The target is a MarR family DNA-binding transcriptional regulator from Actinomycetes.

Target sequence: MPGYVIRRLQQAYSSAWLRYVGPDLTGPQFAVMLAIRLHPGVEQGSLAKAAALDRSTMAGVVKRLETRELILRVQPPEDGRKRLLYLTDTGIDLLAEVDLKARQLDDLLRESLDPVASRQHLNERADVWESLTAE

Starting nanobody, numbered sequentially along the chain: EVQLVESGGGLVQAGGSLRLSCAASGFTTSKYKVYWYRQAPGKEREWVAAITSSGHSAYADSVKGRFTISRDNSKNTVYLQMNSLKPEDTAVYYCNVEITIGGDGYEEYWGQGTQVTVSS

Modelled complex:
Amino acid sequence: MPGYVIRRLQQAYSSAWLRYVGPDLTGPQFAVMLAIRLHPGVEQGSLAKAAALDRSTMAGVVKRLETRELILRVQPPEDGRKRLLYLTDTGIDLLAEVDLKARQLDDLLRESLDPVASRQHLNERADVWESLTAE
Amino acid sequence: EVQLVESGGGLVQAGGSLRLSCAASGFTTSKYKVYWYRQAPGKEREWVAAITSSGHSAYADSVKGRFTISRDNSKNTVYLQMNSLKPEDTAVYYCNVEITIGGDGYEEYWGQGTQVTVSS
């Protein structure tokens, strides 16, 4: 049952994250902050794809990160409905600390995986499954 | 009445420094996010820097490492320290505050702006 295996894998990854990376950022919060670092000043909806989050989850994560003052929302004067996202200096520092630990976890997981089960292989499976609901 | 008054602009040679001030009245700057924007002639107004209510800062890439935003709560004033100025920094600089009015609603207030001119 693919659904059961996916849930089991997700739970195992979340547990490994908490144990090896810690509670300062959740996986989704880290993904959003990393996406902002790579694409500063990009509109929130456009960043959801980069963070692999749906729009509702993205909005919730952004609100929590803003409340923690790790990110800032900037509205361009030409369109006050746009929300451009930037990291604060505190957000940059926290992201750098968490990123070091996340890389260590990635190395640990890579050592435990068959080389054939690479990141590329997982991405290819995600692409196939996403195509089932593509419009 | 909410008011923002910018000052400290002027003419400076490339590589020089200026400090802009945004004096606030009618609200407490430490409760809200305060932004600096700039507008060069014939261009759209662009964001420069911001300071959060807790004093955390963010910067546009074009000014990061050269500009520093800060706040003096005793004077209810936000500053923009501008170092290593370049001719492309020439603009009118504005401060701006978003004051939350409930839910996701807010009101925007702008100062009148202060001119910064950087000569080659």

All structures and binding effects described here are predicted by computation, not measured in a laboratory.

## Variant 1: position 106

Should tyrosine 106 to phenylalanine, in the binder's CDR3 loop, be considered a gain-of-binding substitution?

Result: No, predicted binding is neutral. Tyr106 hydrogen-bonds to the target's Gln75, whereas phenylalanine lacks the hydroxyl and rests against the target's Arg83. The new contact may offset the lost bond, or neither may matter much. The starting design remains the parent sequence.

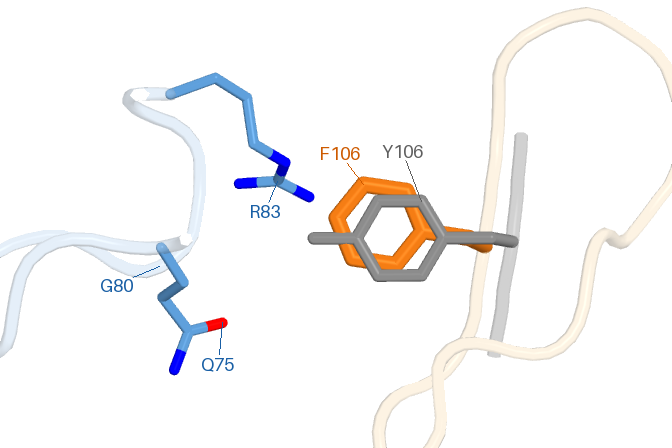
Tyrosine 106 to phenylalanine near the target's Gln75, Gly80 and Arg83, with the old side chain in gray, the new one in orange and target residues in blue. Throughout, dashed lines are the polar contacts of just the one model drawn; only those that persist from model to model count as bonds in the text.

## Variant 2: position 52

Is threonine 52 to glutamate, in CDR2, bad news for binding?

Result: Yes, it is predicted to be very bad news. Thr52 lies against the target's Glu69 and hydrogen-bonds to it, while the variant has no reliable modelled placement. A longer side chain probably crowds this spot, and its negative charge would also repel Glu69. Thr52 stays.

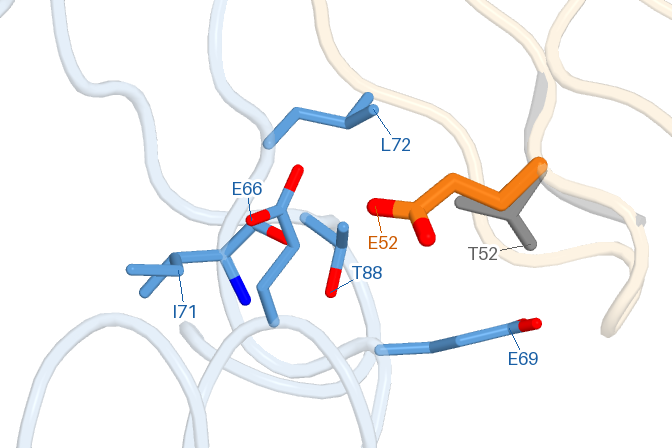
Threonine 52 to glutamate, overlaid on the parent's pose, near the target's Glu66, Glu69 and Leu72.

## Variant 3: position 59

Relative to the parent sequence, would tyrosine 59 to threonine, in CDR2, raise or lower binding?

Result: Neither; predicted binding is about the same. Tyr59 only grazes the target's Tyr86, and threonine makes no consistent contact, so there seems little to lose here. The substitution is not kept.

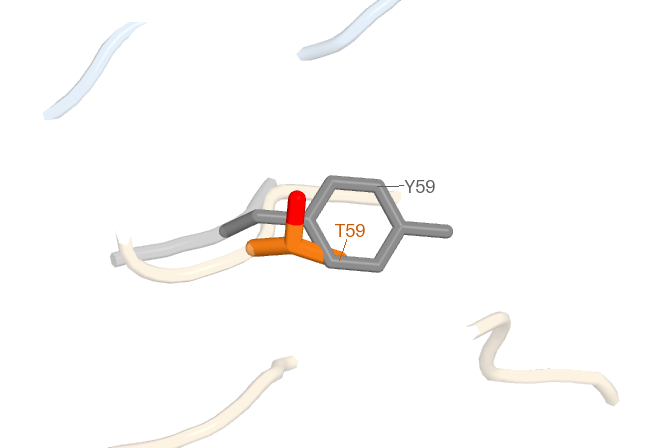
Tyrosine 59 to threonine, with no target residue close enough to be drawn.

## Variant 4: positions 53 and 58

Are serine 53 to arginine and alanine 58 to glutamate, together in CDR2, positive, negative or null for affinity?

Result: Strongly negative, by prediction. In the parent, Ser53 hydrogen-bonds to the target's Glu69, and Ala58 brushes the target's Leu72, Leu87 and Thr88. The variant cannot be placed with confidence. Both new side chains are long and charged and may not fit, but their effects cannot be separated. Neither is kept.

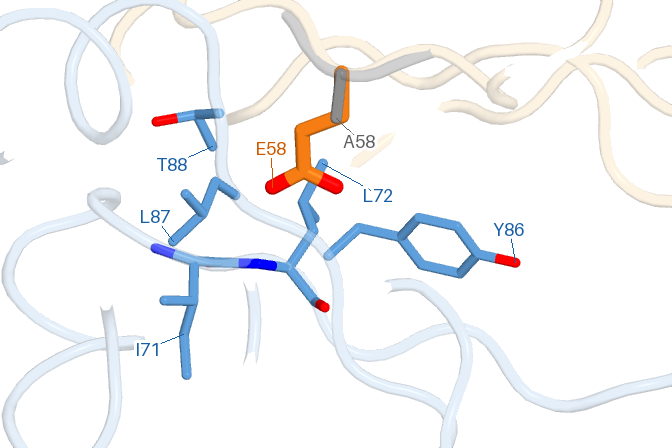
Alanine 58 to glutamate, overlaid on the parent's pose, near the target's Leu72, Leu87 and Thr88.

## Variant 5: position 56

Should histidine 56 to serine, in CDR2, be considered a downgrade from the parent sequence?

Result: No, it is a predicted upgrade. His56 touches the target's Glu69, Thr88 and Thr90 and hydrogen-bonds to Thr90. Serine keeps that bond and the Thr88 contact with much less bulk, while the binder's Trp47 gains contact with the target's Leu72. A small polar side chain may let the surfaces settle together better. This variant becomes the parent sequence.

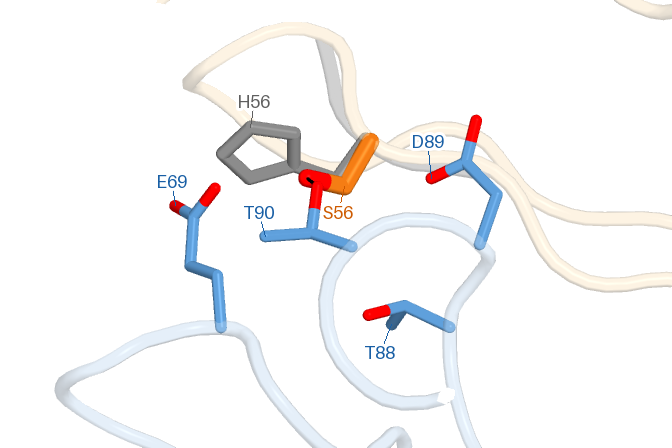
Histidine 56 to serine beside the target's Glu69, Thr88, Asp89 and Thr90.

## Variant 6: positions 50 and 52

What is the expected outcome of alanine 50 to phenylalanine with threonine 52 to histidine, both in CDR2?

Result: Probably greatly diminished binding. Ala50 sits against the target's Leu72 and Thr52 bonds to the target's Glu69, but with rings at both positions no dependable complex emerges. Crowding is a plausible cause, though either substitution could be responsible. The parent sequence stands.

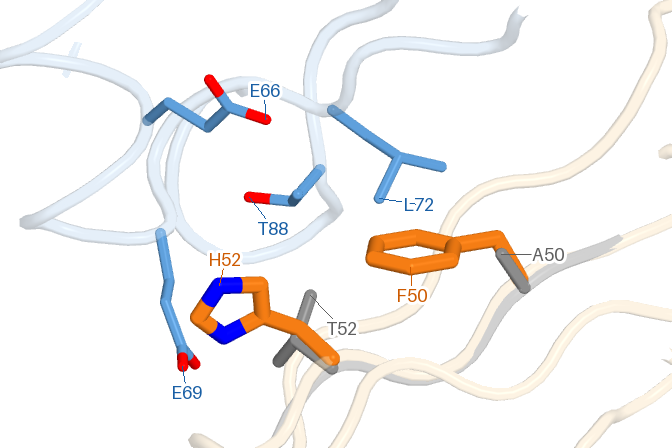
Alanine 50 to phenylalanine and threonine 52 to histidine, overlaid on the parent's pose, near the target's Glu66, Glu69, Leu72 and Thr88.

## Variant 7: position 108

Does glutamate 108 to glutamine, in CDR3, count as a gain-of-binding substitution?

Result: Yes, it is predicted to gain binding. Glu108 has no lasting target contact, and glutamine just reaches the target's Gln75. The binder's Glu44 also comes up against the target's Glu78. These contacts hardly explain the gain, though shedding a negative charge may help against a site rich in acidic residues. Gln108 joins Ser56 in the parent sequence.

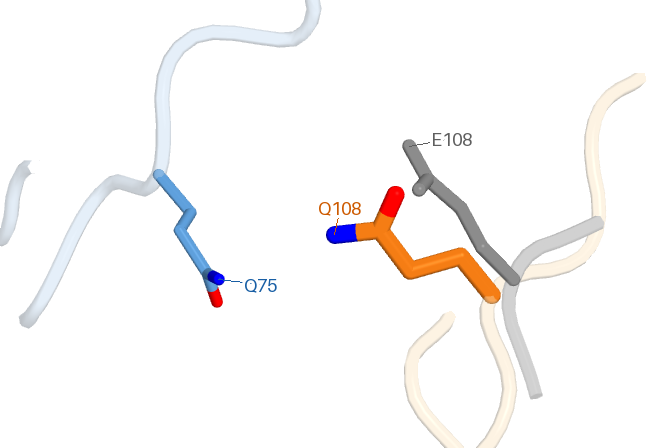
Glutamate 108 to glutamine near the target's Gln75.

## Variant 8: position 57

Would serine 57 to glycine, in CDR2, be bad news for the binder?

Result: No, it is predicted to be neither good nor bad. Ser57 hydrogen-bonds to the target's Asp89 through both backbone and side chain, and glycine retains only the backbone-to-backbone bond. The binder's Ser56 loses its contact with the target's Thr88 but gains bonds to the backbone of Asp89 and Thr90, which may compensate. Ser57 stays.

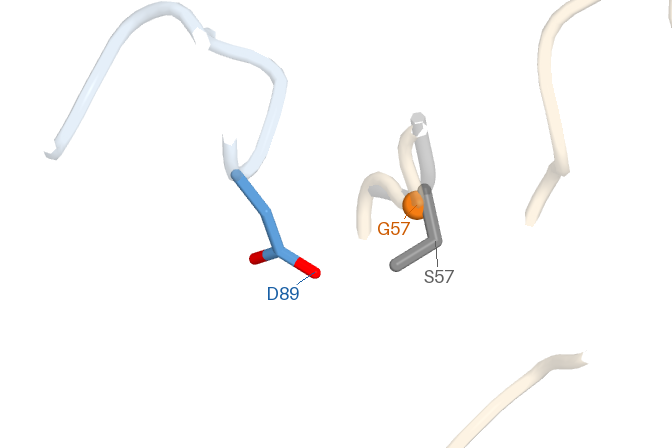
Serine 57 to glycine beside the target's Asp89.

## Variant 9: position 58

Would alanine 58 to tyrosine, in CDR2, be expected to raise or lower binding relative to the parent sequence?

Result: Lower it, most likely, and by a lot. The methyl group of Ala58 nestles against the target's Leu72, whereas the tyrosine variant has no trustworthy binding arrangement. There is probably no room for a large side chain, which would also fit the earlier pair containing Glu58. Alanine is retained.

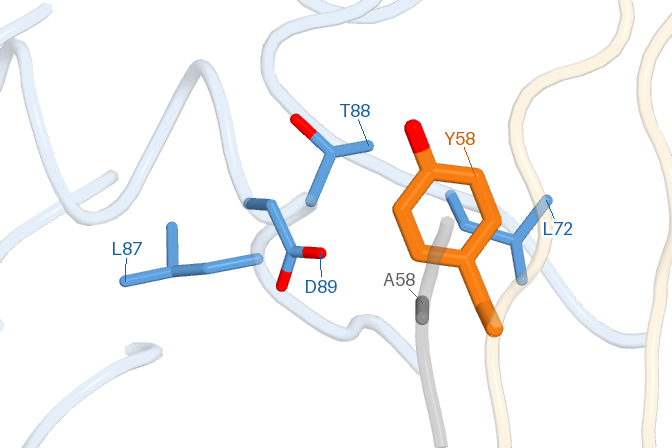
Alanine 58 to tyrosine near the target's Leu72, Leu87, Thr88 and Asp89.

## Variant 10: positions 52 and 54

How do threonine 52 to arginine and serine 54 to histidine, together in CDR2, rate for affinity?

Result: Strongly negative, most likely. Thr52 and Ser54 both hydrogen-bond to the target's Glu69, and replacing them leaves the modelled placement uncertain. Arginine might seem a natural partner for glutamate, but every variant with a larger residue at 52 fares badly, whatever its charge. That suggests limited space, although His54 may contribute here. Neither substitution is kept.

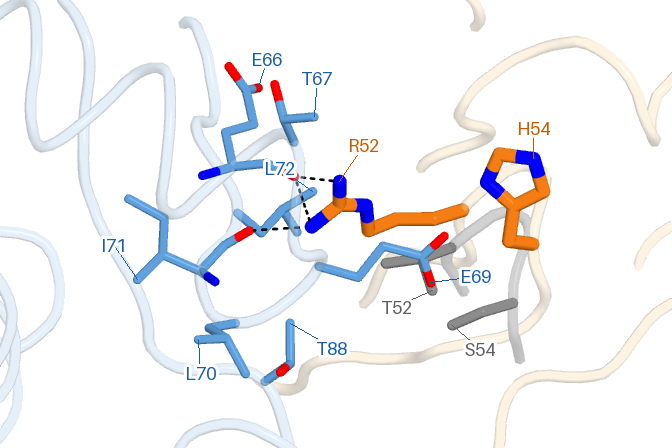
Threonine 52 to arginine and serine 54 to histidine near the target's Glu66, Glu69, Leu72 and Thr88.

## Variant 11: position 56

Is serine 56 to glycine, in CDR2, a downgrade from the parent sequence?

Result: Yes, a predicted downgrade. Ser56 touches the target's Thr88 and hydrogen-bonds to Thr90, while glycine gives up both and only skims the target's Asp89. Taken with histidine, this suggests the position suits a side chain that is small but can still hydrogen-bond. Ser56 stays.

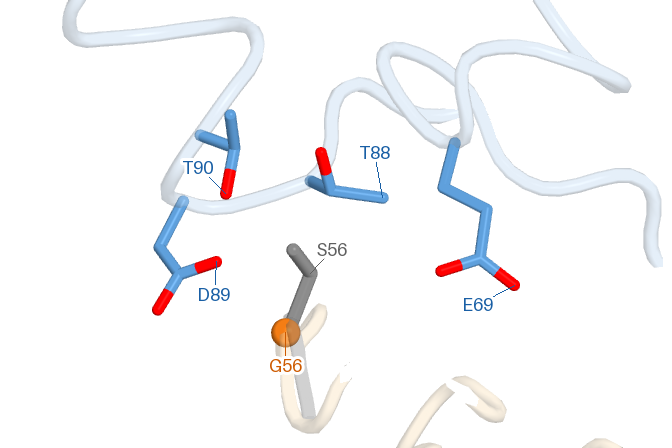
Serine 56 to glycine beside the target's Thr88, Asp89 and Thr90.

## Variant 12: positions 53 and 54

What outcome is expected from serine 53 to proline with serine 54 to glycine, both in CDR2?

Result: Probably improved binding. Each serine hydrogen-bonds to the target's Glu69 through backbone and side chain. Afterward, Pro53 makes only light contact, Gly54 keeps a backbone bond, and the binder's Tyr35 gains contact with the target's Val74. Lost hydrogen bonds do not explain a gain, but proline followed by glycine often favors a tight turn and may hold the loop in a suitable shape. Neither substitution can be credited alone, and both enter the parent sequence.

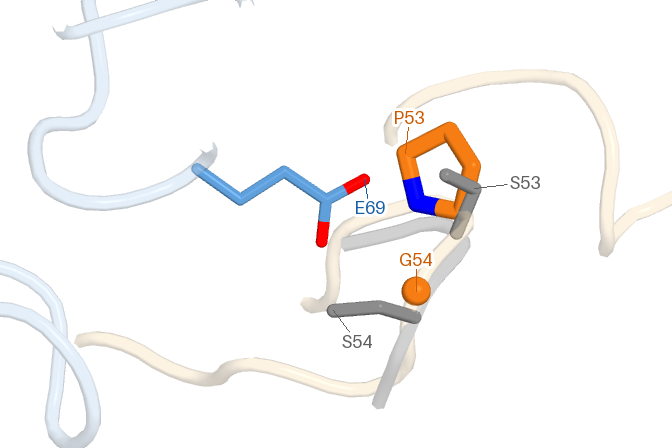
Serine 53 to proline and serine 54 to glycine beside the target's Glu69.

## Variant 13: position 33

Should lysine 33 to methionine, in CDR1, be considered a gain-of-binding substitution?

Result: No, it is predicted to lose binding. Lys33 lies against the target's Glu66 and Leu72 and forms a salt bridge with Glu66, despite sitting near the target's positive Arg73. Methionine keeps only the Leu72 contact, and the binder's Tyr35 and Trp47 lose theirs with that leucine. The salt bridge seems to outweigh any repulsion and may steady the neighboring contacts. Lys33 stays.

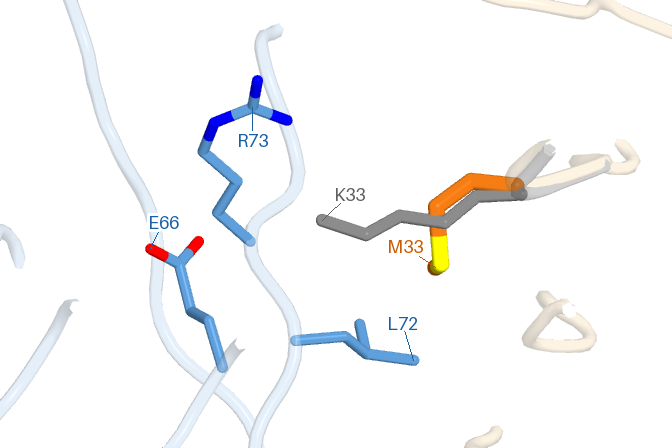
Lysine 33 to methionine near the target's Glu66, Leu72 and Arg73.

## Variant 14: position 108

Is glutamine 108 to histidine, in CDR3, bad news for binding?

Result: No, neither good nor bad in the prediction. Both side chains make only glancing contact with the target's Gln75. Histidine is also mostly uncharged, consistent with the absence of glutamate's charge mattering more than the exact replacement. Gln108 stays.

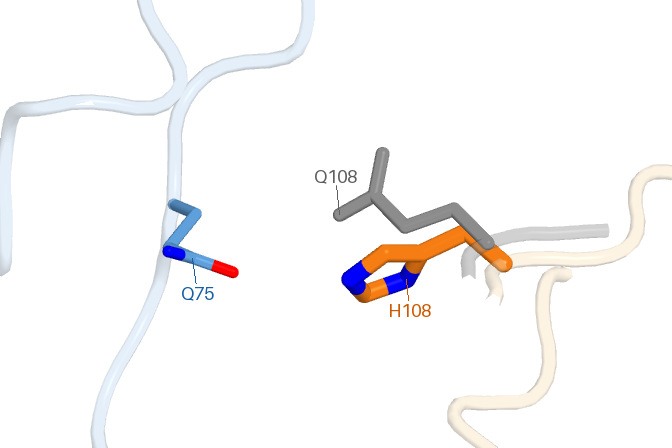
Glutamine 108 to histidine near the target's Gln75.

## Variant 15: position 35

Compared with the parent sequence, would tyrosine 35 to phenylalanine, in CDR1, raise or lower binding?

Result: Neither; it would likely leave predicted binding unchanged. Tyr35 rests on the target's Leu72 and Val74 and hydrogen-bonds to the backbone of Arg73. Phenylalanine keeps only the Leu72 contact, suggesting that the ring matters more than the hydroxyl. Tyr35 is retained.

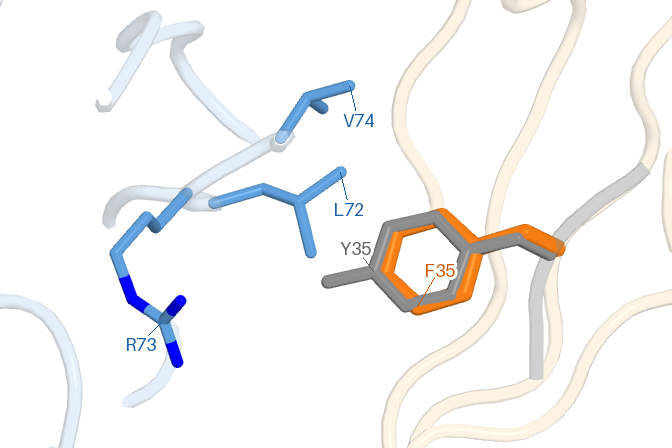
Tyrosine 35 to phenylalanine beside the target's Leu72, Arg73 and Val74.

## The final design

The best design is variant 12, which carries Pro53, Gly54, Ser56 and Gln108. Its interface is modelled with confidence, and its predicted binding is far better than the starting nanobody's.

Final sequence: EVQLVESGGGLVQAGGSLRLSCAASGFTTSKYKVYWYRQAPGKEREWVAAITPGGSSAYADSVKGRFTISRDNSKNTVYLQMNSLKPEDTAVYYCNVEITIGGDGYEQYWGQGTQVTVSS

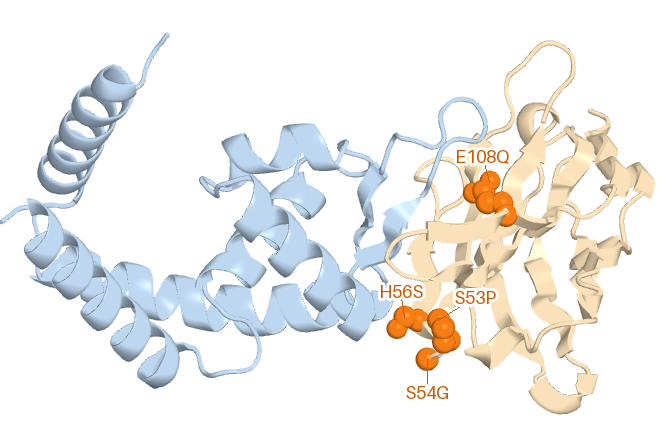
The final complex, with the target in pale blue, the binder in pale orange and the side chains that differ from the start as orange spheres.

## What this target wants from a binder

The predictions favor a close, nonpolar fit over the target's strand residues Leu72 and Val74, supplied by an aromatic ring at binder position 35, Trp47, and the small Ala50 and Ala58. Beside this patch, they favor a positive Lys33 to pair with the target's helical Glu66. In the final model, the binder's Tyr37, Arg45 and Trp110 also meet the target's Pro77, and its Glu98 and Tyr106 meet the target's Arg73, though these particular contacts are untested.

In CDR2, the predictions favor compact residues: Thr52 and the Pro53–Gly54 pair at the target's Glu69, a small hydrogen-bonding side chain at 56 for the target's Thr90, and a backbone at 57 that bonds to the target's Asp89. An uncharged residue is preferred at binder position 108, while positions 59 and 106 tolerate the substitutions tried.

The clearest things to avoid are glutamate at binder position 52 and tyrosine at 58, and every pair that adds bulk within CDR2 also brings a large predicted loss. Removing the charge at 33 or the side chain at 56 carries a smaller but clear predicted cost.